Charge and Packing at an Antibody Interface with KhpA

This site on KhpA, an RNA-binding protein from candidate-phyla bacteria, poses a problem of mixed chemistry. Lysines, arginines and glutamates share the surface with hydrophobic helical side chains, so a binder must cover nonpolar atoms while compensating any charges it takes away from water.

Target sequence: MKDLLDYIVKSLASKPDAVQITEETEGDTVNLSLSVAPEDMGMVIGKSGQTIRSIRKLLIARAMAENSNLRVNLNLVEVK

Starting antibody Fv: VH: EVQLVQSGAEVKKPGASVKVSCKASGYTFTSFGMHWVRQAPGQGLEWIGGIYPGKGDTIYRRKFQGRVTMTADTSTSTVYMELSSLRSEDTAVYYCARGFLNFFPYWGQGTLVTVSS VL: DVQVTQSPSSLSASVGDRVTITCRSSQSISNYYGDDPLSWYLHKPGKAPQLLIYEAFSRESGVPDRFSGSGSGTDFTLTISSLQPEDFATYYCMQEYKGLYTFGQGTKVEIK

Predicted starting complex, target first:
Amino acid sequence: MKDLLDYIVKSLASKPDAVQITEETEGDTVNLSLSVAPEDMGMVIGKSGQTIRSIRKLLIARAMAENSNLRVNLNLVEVK
Amino acid sequence: EVQLVQSGAEVKKPGASVKVSCKASGYTFTSFGMHWVRQAPGQGLEWIGGIYPGKGDTIYRRKFQGRVTMTADTSTSTVYMELSSLRSEDTAVYYCARGFLNFFPYWGQGTLVTVSS
Amino acid sequence: DVQVTQSPSSLSASVGDRVTITCRSSQSISNYYGDDPLSWYLHKPGKAPQLLIYEAFSRESGVPDRFSGSGSGTDFTLTISSLQPEDFATYYCMQEYKGLYTFGQGTKVEIK
């Protein structure tokens, strides 16, 4: 999960070196926390969160393709 | 800290226009949407529309389409809402609110707009 | 357009009471991505609205744990487990669907 999210976000970010991801699995739930440079927040979020929600859906699709029943939580940390 | 500071109260006659400003500080202005919400006396909160200052994209509630224009000035980190063809029912407190995902964690202090003859 | 109805329109309660406010949308607001974009706000006269709950159940930073949210799809609930004097306010839910936002009509909570 972390590797796919890292690839997607770093491919789009203007400052890929500022991308930080942590992954924690708890039971059947994968919790991903994403941090990007402040100037990349708008690109990652999208209007009403449309972009970050689309990224989450791709991560879920990857889990399903691997026959996993994992729930995927994607948390965006606001960097001010 | 995130702060949204709005322009002062306005008194207008019917048929006029009003332009309310919202100056943002404490965050990267172009990374978040800015929304406008009003409350008429004795009424609930009403979403008017939003602007995404990065590209200037706007979305308006259909009720306000054609009467509202939202703009952003990135050099001053300021959003403007202009409402035209004012009527007495447009009397309200107007708030700007900064979006995060699909909710509004930060709000301006409100601007009273009074429309009377 | 999605319509949102709050119930009740007003209520009176004593300090320490459990208070429940409901918000119902005219259609499911669960989006294609599996989110329920429903948030709750507290509003006092002369002050800006204050975010309490986002995405149906998540508490905003600094909001007391007596506030909780629940529900999905069309039916959502804000619960105040033990009402305090500072909770005297009007409460609004807000939904987002396809980039459009709608508030409920509000619930005024009055202390007896």
């Amino acid at each position: 999960m972390k590797d796919l999210l890292d690839y997607i976000v770093k491919s789009l970010a203007s400052k890929p070196d500022a991308v930080q991801i942590t992954e924690e699995t708890e039971g059947d739930t994968v919790n991903l926390s994403l941090s990007v440079a402040p100037e990349d927040m708008g690109m990652v979020i999208g209007k009403s969160g449309q972009t970050i929600r689309s990224i989450r859906k791709l991560l879920i699709a990857r889990a399903m393709a691997e026959n996993s029943n994992l729930r995927v939580n994607l948390n965006l940390v606001e960097v001010k | 800290e995130v702060q949204l500071v709005q322009s002062g109260a306005e008194v207008k006659k019917p048929g006029a226009s009003v332009k309310v400003s919202c100056k943002a500080s404490g965050y990267t202005f172009t990374s978040f949407g800015m929304h406008w919400v009003r409350q008429a006396p004795g009424q609930g909160l009403e979403w008017i529309g939003g602007i995404y200052p990065g590209k200037g994209d706007t979305i308006y509630r259909r009720k306000f389409q054609g009467r509202v224009t939202m703009t952003a000035d990135t050099s001053t980190s300021t959003v403007y809402m202009e409402l035209s063809s004012l009527r007495s029912e447009d009397t309200a407190v107007y708030y700007c609110a900064r979006g995060f995902l699909n909710f509004f964690p930060y709000w301006g202090q409100g601007t009273l707009v009074t429309v009377s003859s | 357009d999605v319509q949102v109805t709050q119930s009740p329109s007003s209520l009176s309660a004593s300090v320490g009471d459990r208070v429940t406010i409901t918000c119902r949308s005219s259609q499911s607001i669960s989006n294609y991505y599996g989110d329920d974009p429903l948030s709750w706000y507290l509003h006092k006269p002369g002050k800006a609205p204050q975010l309490l709950i986002y995405e149906a159940f998540s508490r905003e930073s600094g909001v007391p744990d007596r506030f909780s949210g629940s529900g999905s799809g069309t039916d959502f609930t804000l619960t105040i487990s033990s009402l305090q004097p500072e909770d005297f306010a009007t409460y609004y839910c807000m939904q987002e669907y396809k980039g459009l936002y709608t508030f409920g009509q509000g619930t005024k909570v009055e202390i007896k």

All structures and binding effects described here are computed, and none is measured. Binder residues are marked HC (heavy chain) or LC (light chain), and unmarked residues belong to KhpA. Numbering runs sequentially along each chain rather than following an antibody scheme.

In the starting model, the heavy chain meets Pro38, Met41 and Ile45 in the target's helices, and Lys47, Ser48, Glu78 and Lys80 in its loops. The light chain reaches Ser48 and the helical Arg53, Arg56 and Lys57. Each mutant is made from and compared with the baseline, the best design so far, which is initially this Fv.

1. With HC Phe100 to His and LC Tyr33 to Gln, predicted binding comes out far weaker than for the baseline. HC Phe100 rests against Ile45 and Glu78, while LC Tyr33 lies along Lys57 and hydrogen-bonds through its backbone to Arg56. The mutant cannot be placed reliably on the target. Loss of nonpolar packing is a plausible cause, although the two effects cannot be separated.

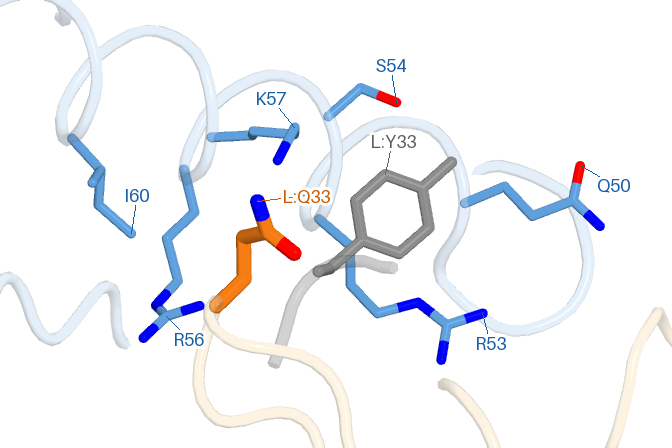
LC Tyr33 to Gln is overlaid on the baseline pose near Arg53, Arg56 and Lys57, with the old side chain gray, the new one orange and target residues blue. Only one of the repeated predictions is pictured each time, with dashes for its possible hydrogen bonds; a bond that most other predictions lack is treated as absent in the text.

2. Swap in HC Gly26 to Ala and HC Leu101 to Lys, and the Fv ends up a much weaker predicted binder. HC Gly26 only grazes Lys80, whereas HC Leu101, in CDR-H3, sits against Ile45. No dependable complex emerges, and the likelier culprit is the lysine, which would bring positive charge to a hydrophobic contact on an already basic surface.

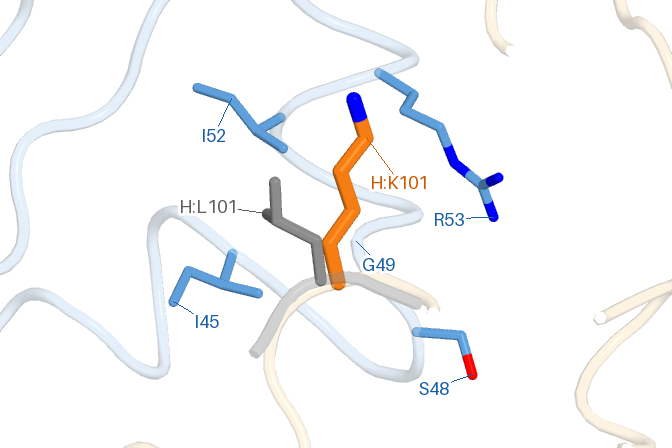
HC Leu101 to Lys is overlaid on the baseline pose near Ile45, Ile52 and Arg53.

3. The HC Lys55 to Asp mutant is assessed here, and its predicted binding is stronger than that of the baseline. The lysine in CDR-H2 has no lasting partner on the target, but the aspartate forms a salt bridge with Lys47, which HC Asp57 also engages in the starting model. The charge reversal probably helps by putting attraction in place of possible repulsion. This mutant becomes the baseline.

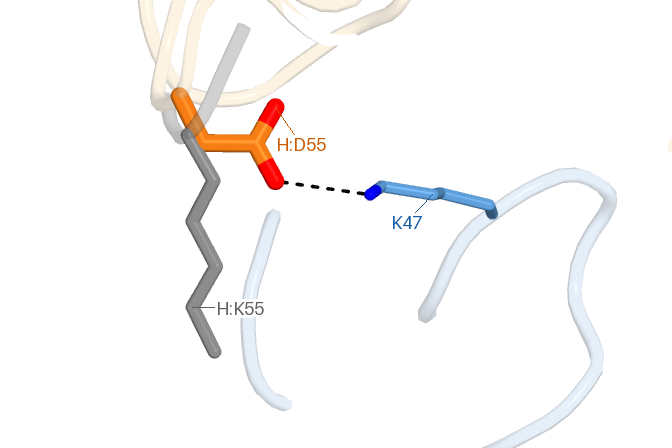
HC Lys55 to Asp is shown with Lys47.

4. The binder is changed by HC Gly26 to His and HC Tyr52 to Gln, and a large predicted impairment follows. HC Tyr52 lies against Lys47, as aromatic rings often do against lysine's hydrocarbon stem, and neither new residue keeps a stable contact. HC Thr28 and HC Ser31 also release Pro38, and HC Phe32 leaves Glu78, suggesting a disturbance across CDR-H1.

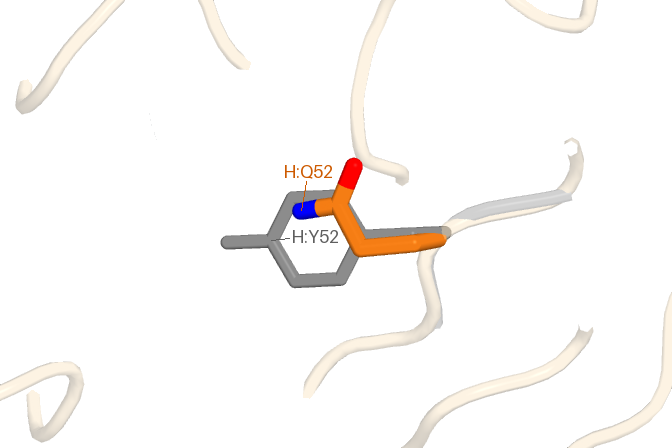
HC Tyr52 to Gln is shown with the earlier binder overlaid on the mutant pose and no target residue close enough to draw.

5. With HC Ser31 to Tyr and LC Tyr33 to Leu, computed binding falls far below that of the baseline. HC Ser31 hydrogen-bonds to the Pro38 backbone and touches Met41, while LC Tyr33 lies across Arg53, Ser54 and Lys57 in this baseline. The mutant's placement is uncertain, so crowding by the much larger residue at HC position 31 is only a possible explanation.

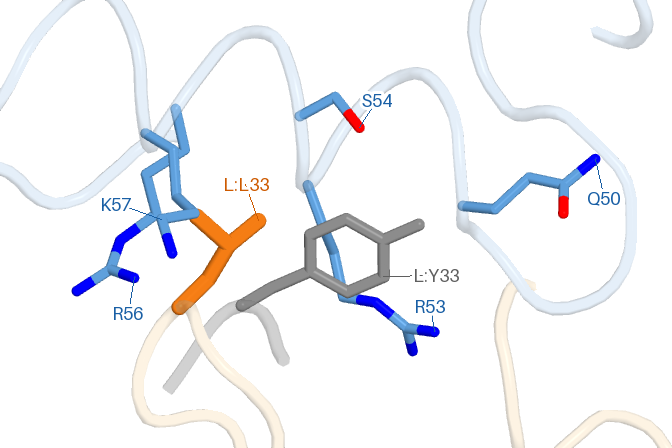
LC Tyr33 to Leu is overlaid on the baseline pose near Arg53, Ser54 and Lys57.

6. Swap in HC Ser31 to Thr alone, and the Fv is expected to bind far more weakly. Threonine still touches Met41 but gives up the hydrogen bond to the Pro38 backbone. HC Thr28 also parts from Pro38, HC Phe32 from Met41, and HC Tyr106 from Lys80. Because threonine keeps the hydroxyl and adds only a methyl group, the result suggests a tight position where branching spoils the hydrogen-bond geometry.

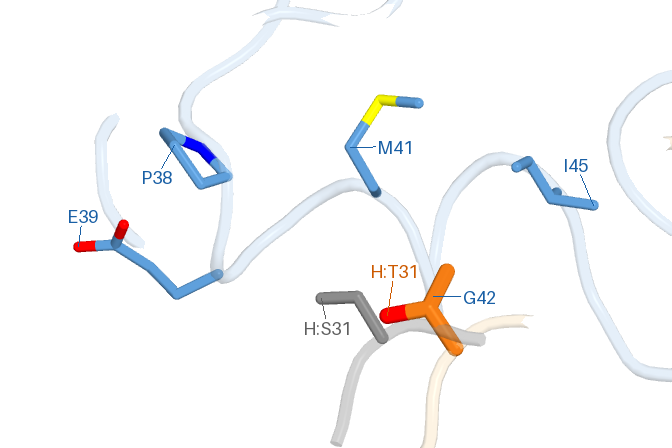
HC Ser31 to Thr is shown with Pro38, Met41 and Gly42.

7. The mutant assessed here combines HC Thr28 to Ile with HC Arg98 to Leu, and its predicted binding is much weaker than the baseline's. HC Thr28 leans on Pro38, and HC Arg98, in CDR-H3, forms a salt bridge with Glu78. No trustworthy arrangement is found for the mutant, but leucine cannot pair with a carboxylate, which may account for much of the loss.

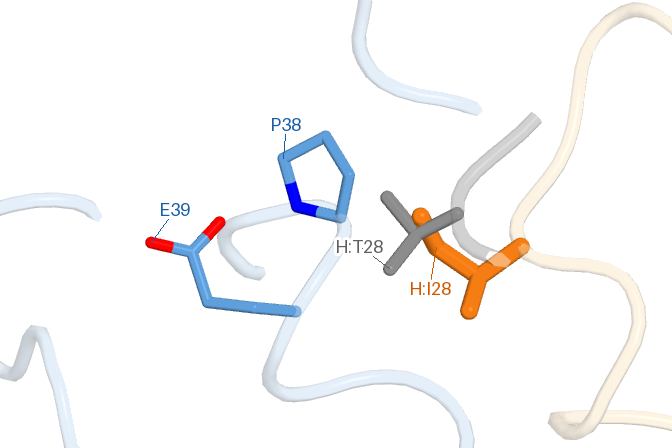
HC Thr28 to Ile is shown with Pro38 and Glu39.

8. The binder is changed by HC Thr28 to Phe and HC Phe100 to Val, and predicted binding is impaired. HC Phe28 reaches Glu39 as well as Pro38, but HC Val100 keeps none of the former ring's packing against Met41, Ile45 and Glu78. HC Leu101 gains Gly49, while HC Ser31 loses its bond to Pro38, HC Phe32 leaves Glu78, and LC Tyr32 leaves Lys57. Valine is probably too short to fill the ring's place.

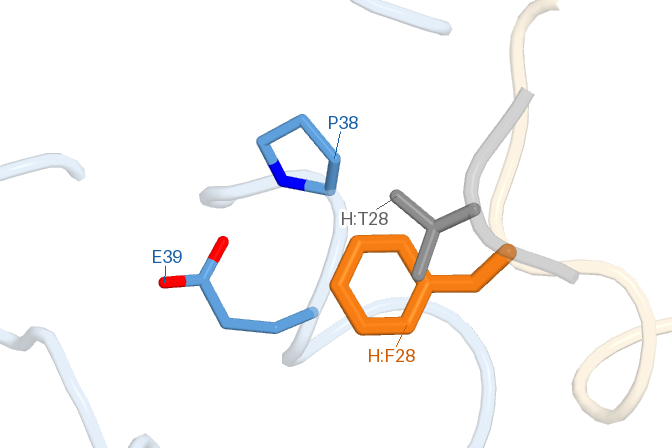
HC Thr28 to Phe is shown with Pro38 and Glu39.

9. With HC Arg98 to Gln and LC Glu96 to Arg, modelled binding comes out far weaker than for the baseline. HC Arg98 pairs with Glu78, and LC Glu96, in CDR-L3, pairs with Arg53 while touching Ser48. The mutant has no well-defined binding mode, consistent with neutralizing Glu78's partner and setting a like charge opposite Arg53.

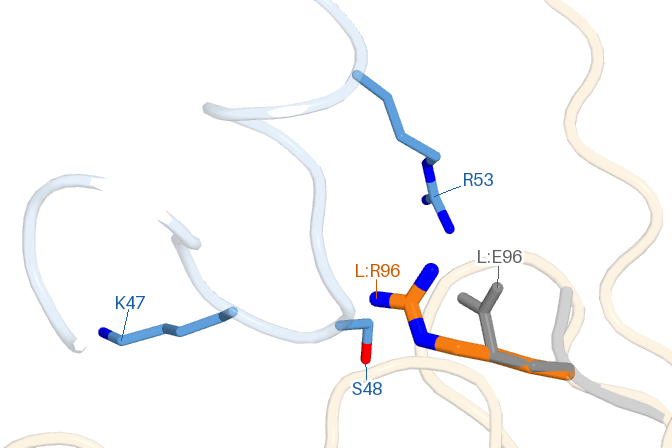
LC Glu96 to Arg is overlaid on the baseline pose near Lys47, Ser48 and Arg53.

10. Swap in HC Tyr27 to Gly and HC Phe32 to Leu, and the Fv ends up a far weaker binder by prediction. HC Tyr27 merely brushes Glu78, and glycine makes no stable contact. HC Phe32 spans Met41, Ile45 and Glu78, of which leucine retains only Ile45. Contacts elsewhere with Pro38, Lys80 and Ser48 also disappear. Reduced coverage and a more flexible CDR-H1 could both contribute.

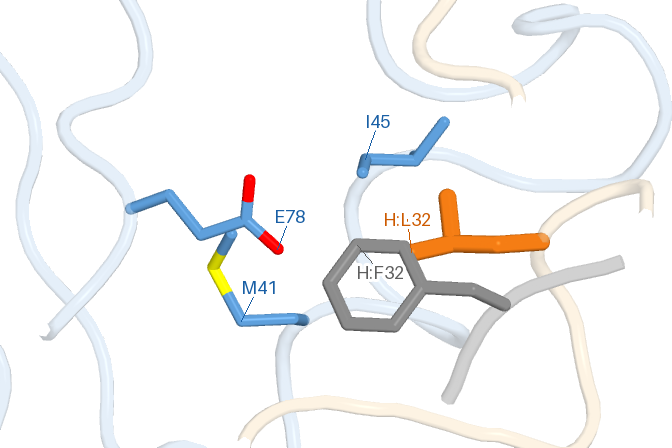
HC Phe32 to Leu is shown with Met41, Ile45 and Glu78.

11. The mutant assessed here combines HC Thr28 to His with HC Tyr106 to Glu, and its predicted binding is stronger than the baseline's. Histidine extends the packing from Pro38 to Glu39, whereas glutamate loses the tyrosine's hydrogen bond to Lys80 and finds no lasting partner. HC Tyr52 gains a bond to the Ser48 backbone, and HC Phe100 leaves Ile45. The wider packing may help, as may long-range attraction to Lys80, but neither is isolated. Both substitutions enter the baseline.

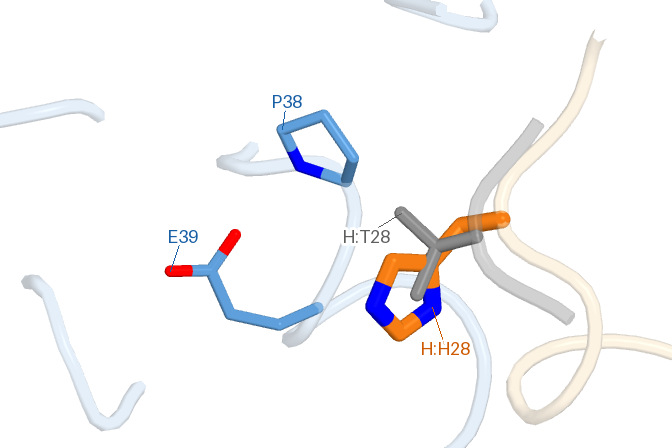
HC Thr28 to His is shown with Pro38 and Glu39.

12. The binder is changed by HC Arg98 to His and LC Pro37 to Ile, with severe impairment of computed binding. Histidine, shorter and mostly neutral, loses the salt bridge to Glu78, and LC position 37 only skims Arg53 in either form. HC Phe32 leaves Glu78, and CDR-H2 loses contacts with Lys47 and Ser48. New hydrogen bonds, from HC Asn102 to Ser48 and Arg53 and from LC Tyr33 to Ser54, apparently do not compensate.

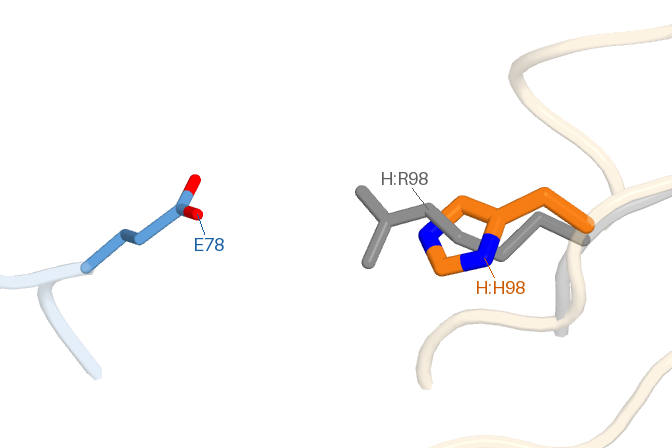
HC Arg98 to His is shown with Glu78.

13. With HC Ser31 to Asp and LC Tyr32 to Lys, predicted binding comes out much weaker than for the baseline. Here HC Ser31 hydrogen-bonds to the backbones of Pro38 and Gly42, whereas aspartate, lacking a hydroxyl donor, simply rests on Gly42. LC Lys32 loses the bond that the tyrosine's backbone makes to Lys57. Among other rearrangements, contacts with Ser48 are lost and HC Glu106 approaches the like-charged Glu78, so the penalty probably has several sources.

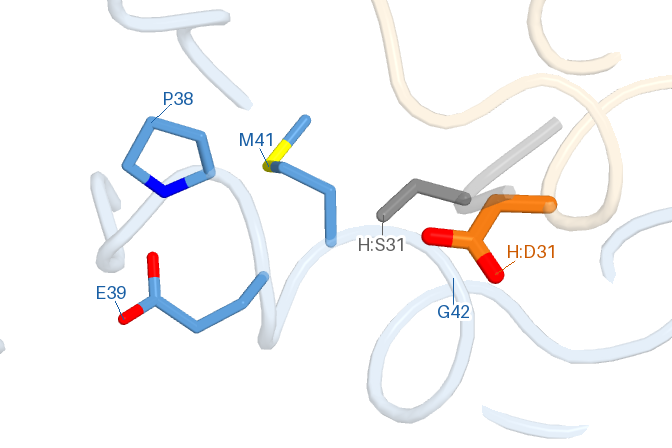
HC Ser31 to Asp is shown with Pro38, Glu39, Met41 and Gly42.

14. Swap in LC Tyr33 to Pro and LC Gly99 to His, and the Fv ends up a stronger predicted binder. Proline gives up the tyrosine's packing against Gln50, Arg53 and Ser54, but neighbouring LC Tyr32 exchanges its bond to Lys57 for packing and hydrogen bonding at Arg53. Where LC Gly99 scarcely reaches Ser48, histidine hydrogen-bonds to it and lies against Lys47 and Gln50. HC Leu101 gains Ile52, although HC Tyr52 loses a bond to Ser48. Either substitution could supply the benefit, and both enter the baseline.

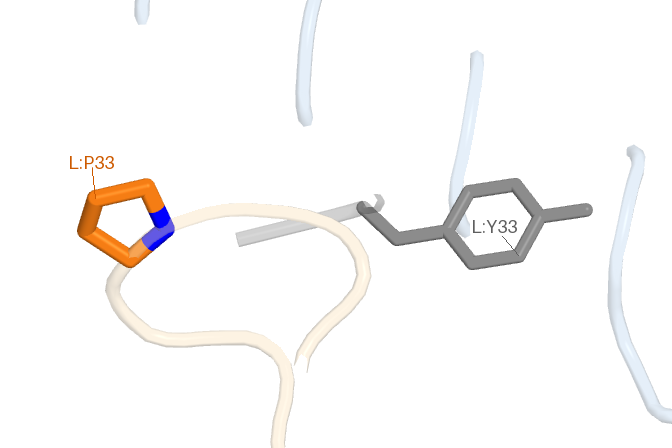
LC Tyr33 to Pro is shown with the earlier binder overlaid on the mutant pose and no target residue close enough to draw.

15. The mutant assessed here combines HC Gly26 to Glu with LC His99 to Gln, and its predicted binding is about on par with the baseline's. HC position 26 stays at the fringe of Lys80, and LC Gln99 only grazes Lys47, Ser48 and Gln50. The contacts do not explain this tolerance; the histidine's closer fit may contribute little, or the glutamate may offset its loss. Neither substitution is kept.

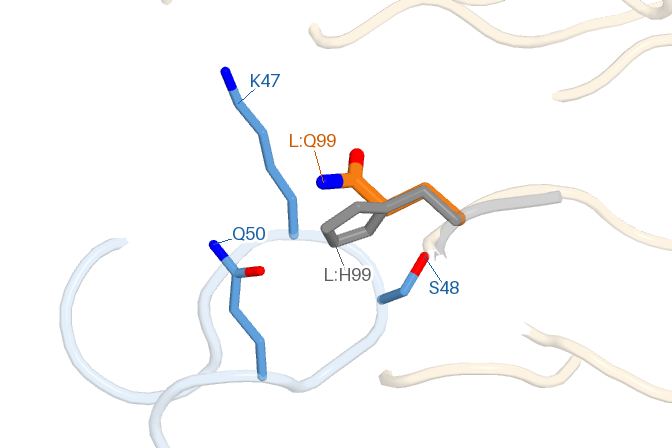
LC His99 to Gln is shown with Lys47, Ser48 and Gln50.

16. The binder is changed by HC Tyr27 to Asn and LC Asp35 to Trp, and a large loss of predicted binding follows. HC Tyr27 has only a glancing contact with Glu78, but LC Asp35, in CDR-L1, forms a salt bridge with Arg53. The mutant cannot be positioned with confidence. Trading that carboxylate for a bulky neutral ring is a likely cause, though HC Tyr27 may also support its own loop.

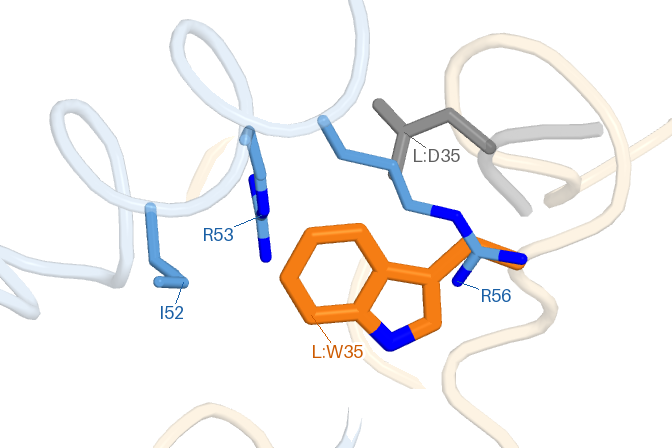
LC Asp35 to Trp is shown with Ile52, Arg53 and Arg56.

17. With HC Phe32 to Asn and LC Glu96 to Arg, computed binding comes out far weaker than for the baseline. The substitutions remove the ring covering Met41, Ile45 and Glu78 and reverse a charge paired with Arg53. No reliable complex is obtained, and either change could be responsible.

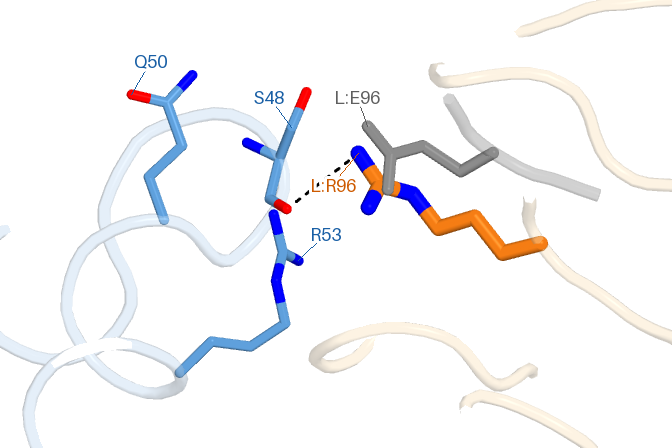
LC Glu96 to Arg is shown with Ser48, Gln50 and Arg53.

The best design overall is mutant 14, which carries HC Thr28 to His, HC Lys55 to Asp, HC Tyr106 to Glu, LC Tyr33 to Pro and LC Gly99 to His. Its interface is modelled with confidence, and its predicted binding is far stronger than that of the starting Fv.

Final sequence: VH: EVQLVQSGAEVKKPGASVKVSCKASGYHFTSFGMHWVRQAPGQGLEWIGGIYPGDGDTIYRRKFQGRVTMTADTSTSTVYMELSSLRSEDTAVYYCARGFLNFFPEWGQGTLVTVSS VL: DVQVTQSPSSLSASVGDRVTITCRSSQSISNYPGDDPLSWYLHKPGKAPQLLIYEAFSRESGVPDRFSGSGSGTDFTLTISSLQPEDFATYYCMQEYKHLYTFGQGTKVEIK

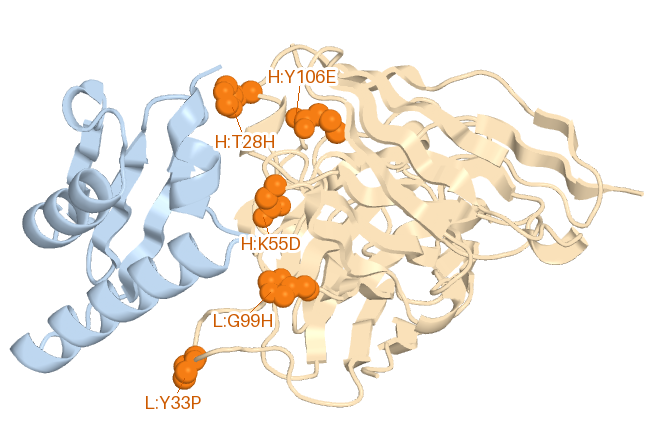
The final complex is shown with KhpA pale blue, the binder pale orange and side chains that differ from the start as orange spheres.

For this target, the predictions favor hydrophobic packing accompanied by matched charges. Aromatic rings at HC positions 32 and 100 and a leucine at HC position 101 together cover Met41, Ile45 and Ile52. Carboxylates at HC positions 55 and 57 meet Lys47, those at LC positions 35 and 96 meet Arg53, and HC Arg98 pairs with Glu78. HC position 31 appears to need serine's small hydroxyl donor against the backbone of Pro38 and Gly42. Tyrosines supply further hydrogen bonds, from HC position 52 and LC position 101 to Ser48, and from LC position 32 to Arg53 and Arg56. There is more latitude at HC positions 28 and 106 and LC positions 33 and 99.

The predictions disfavor enlarging HC Ser31, shrinking the central hydrophobic residues or making them polar, and removing or reversing the charges that face Arg53 and Glu78. Only the preferences for HC Ser31 and HC Asp55 rest on single substitutions; the others are inferred from paired changes and modelled contacts.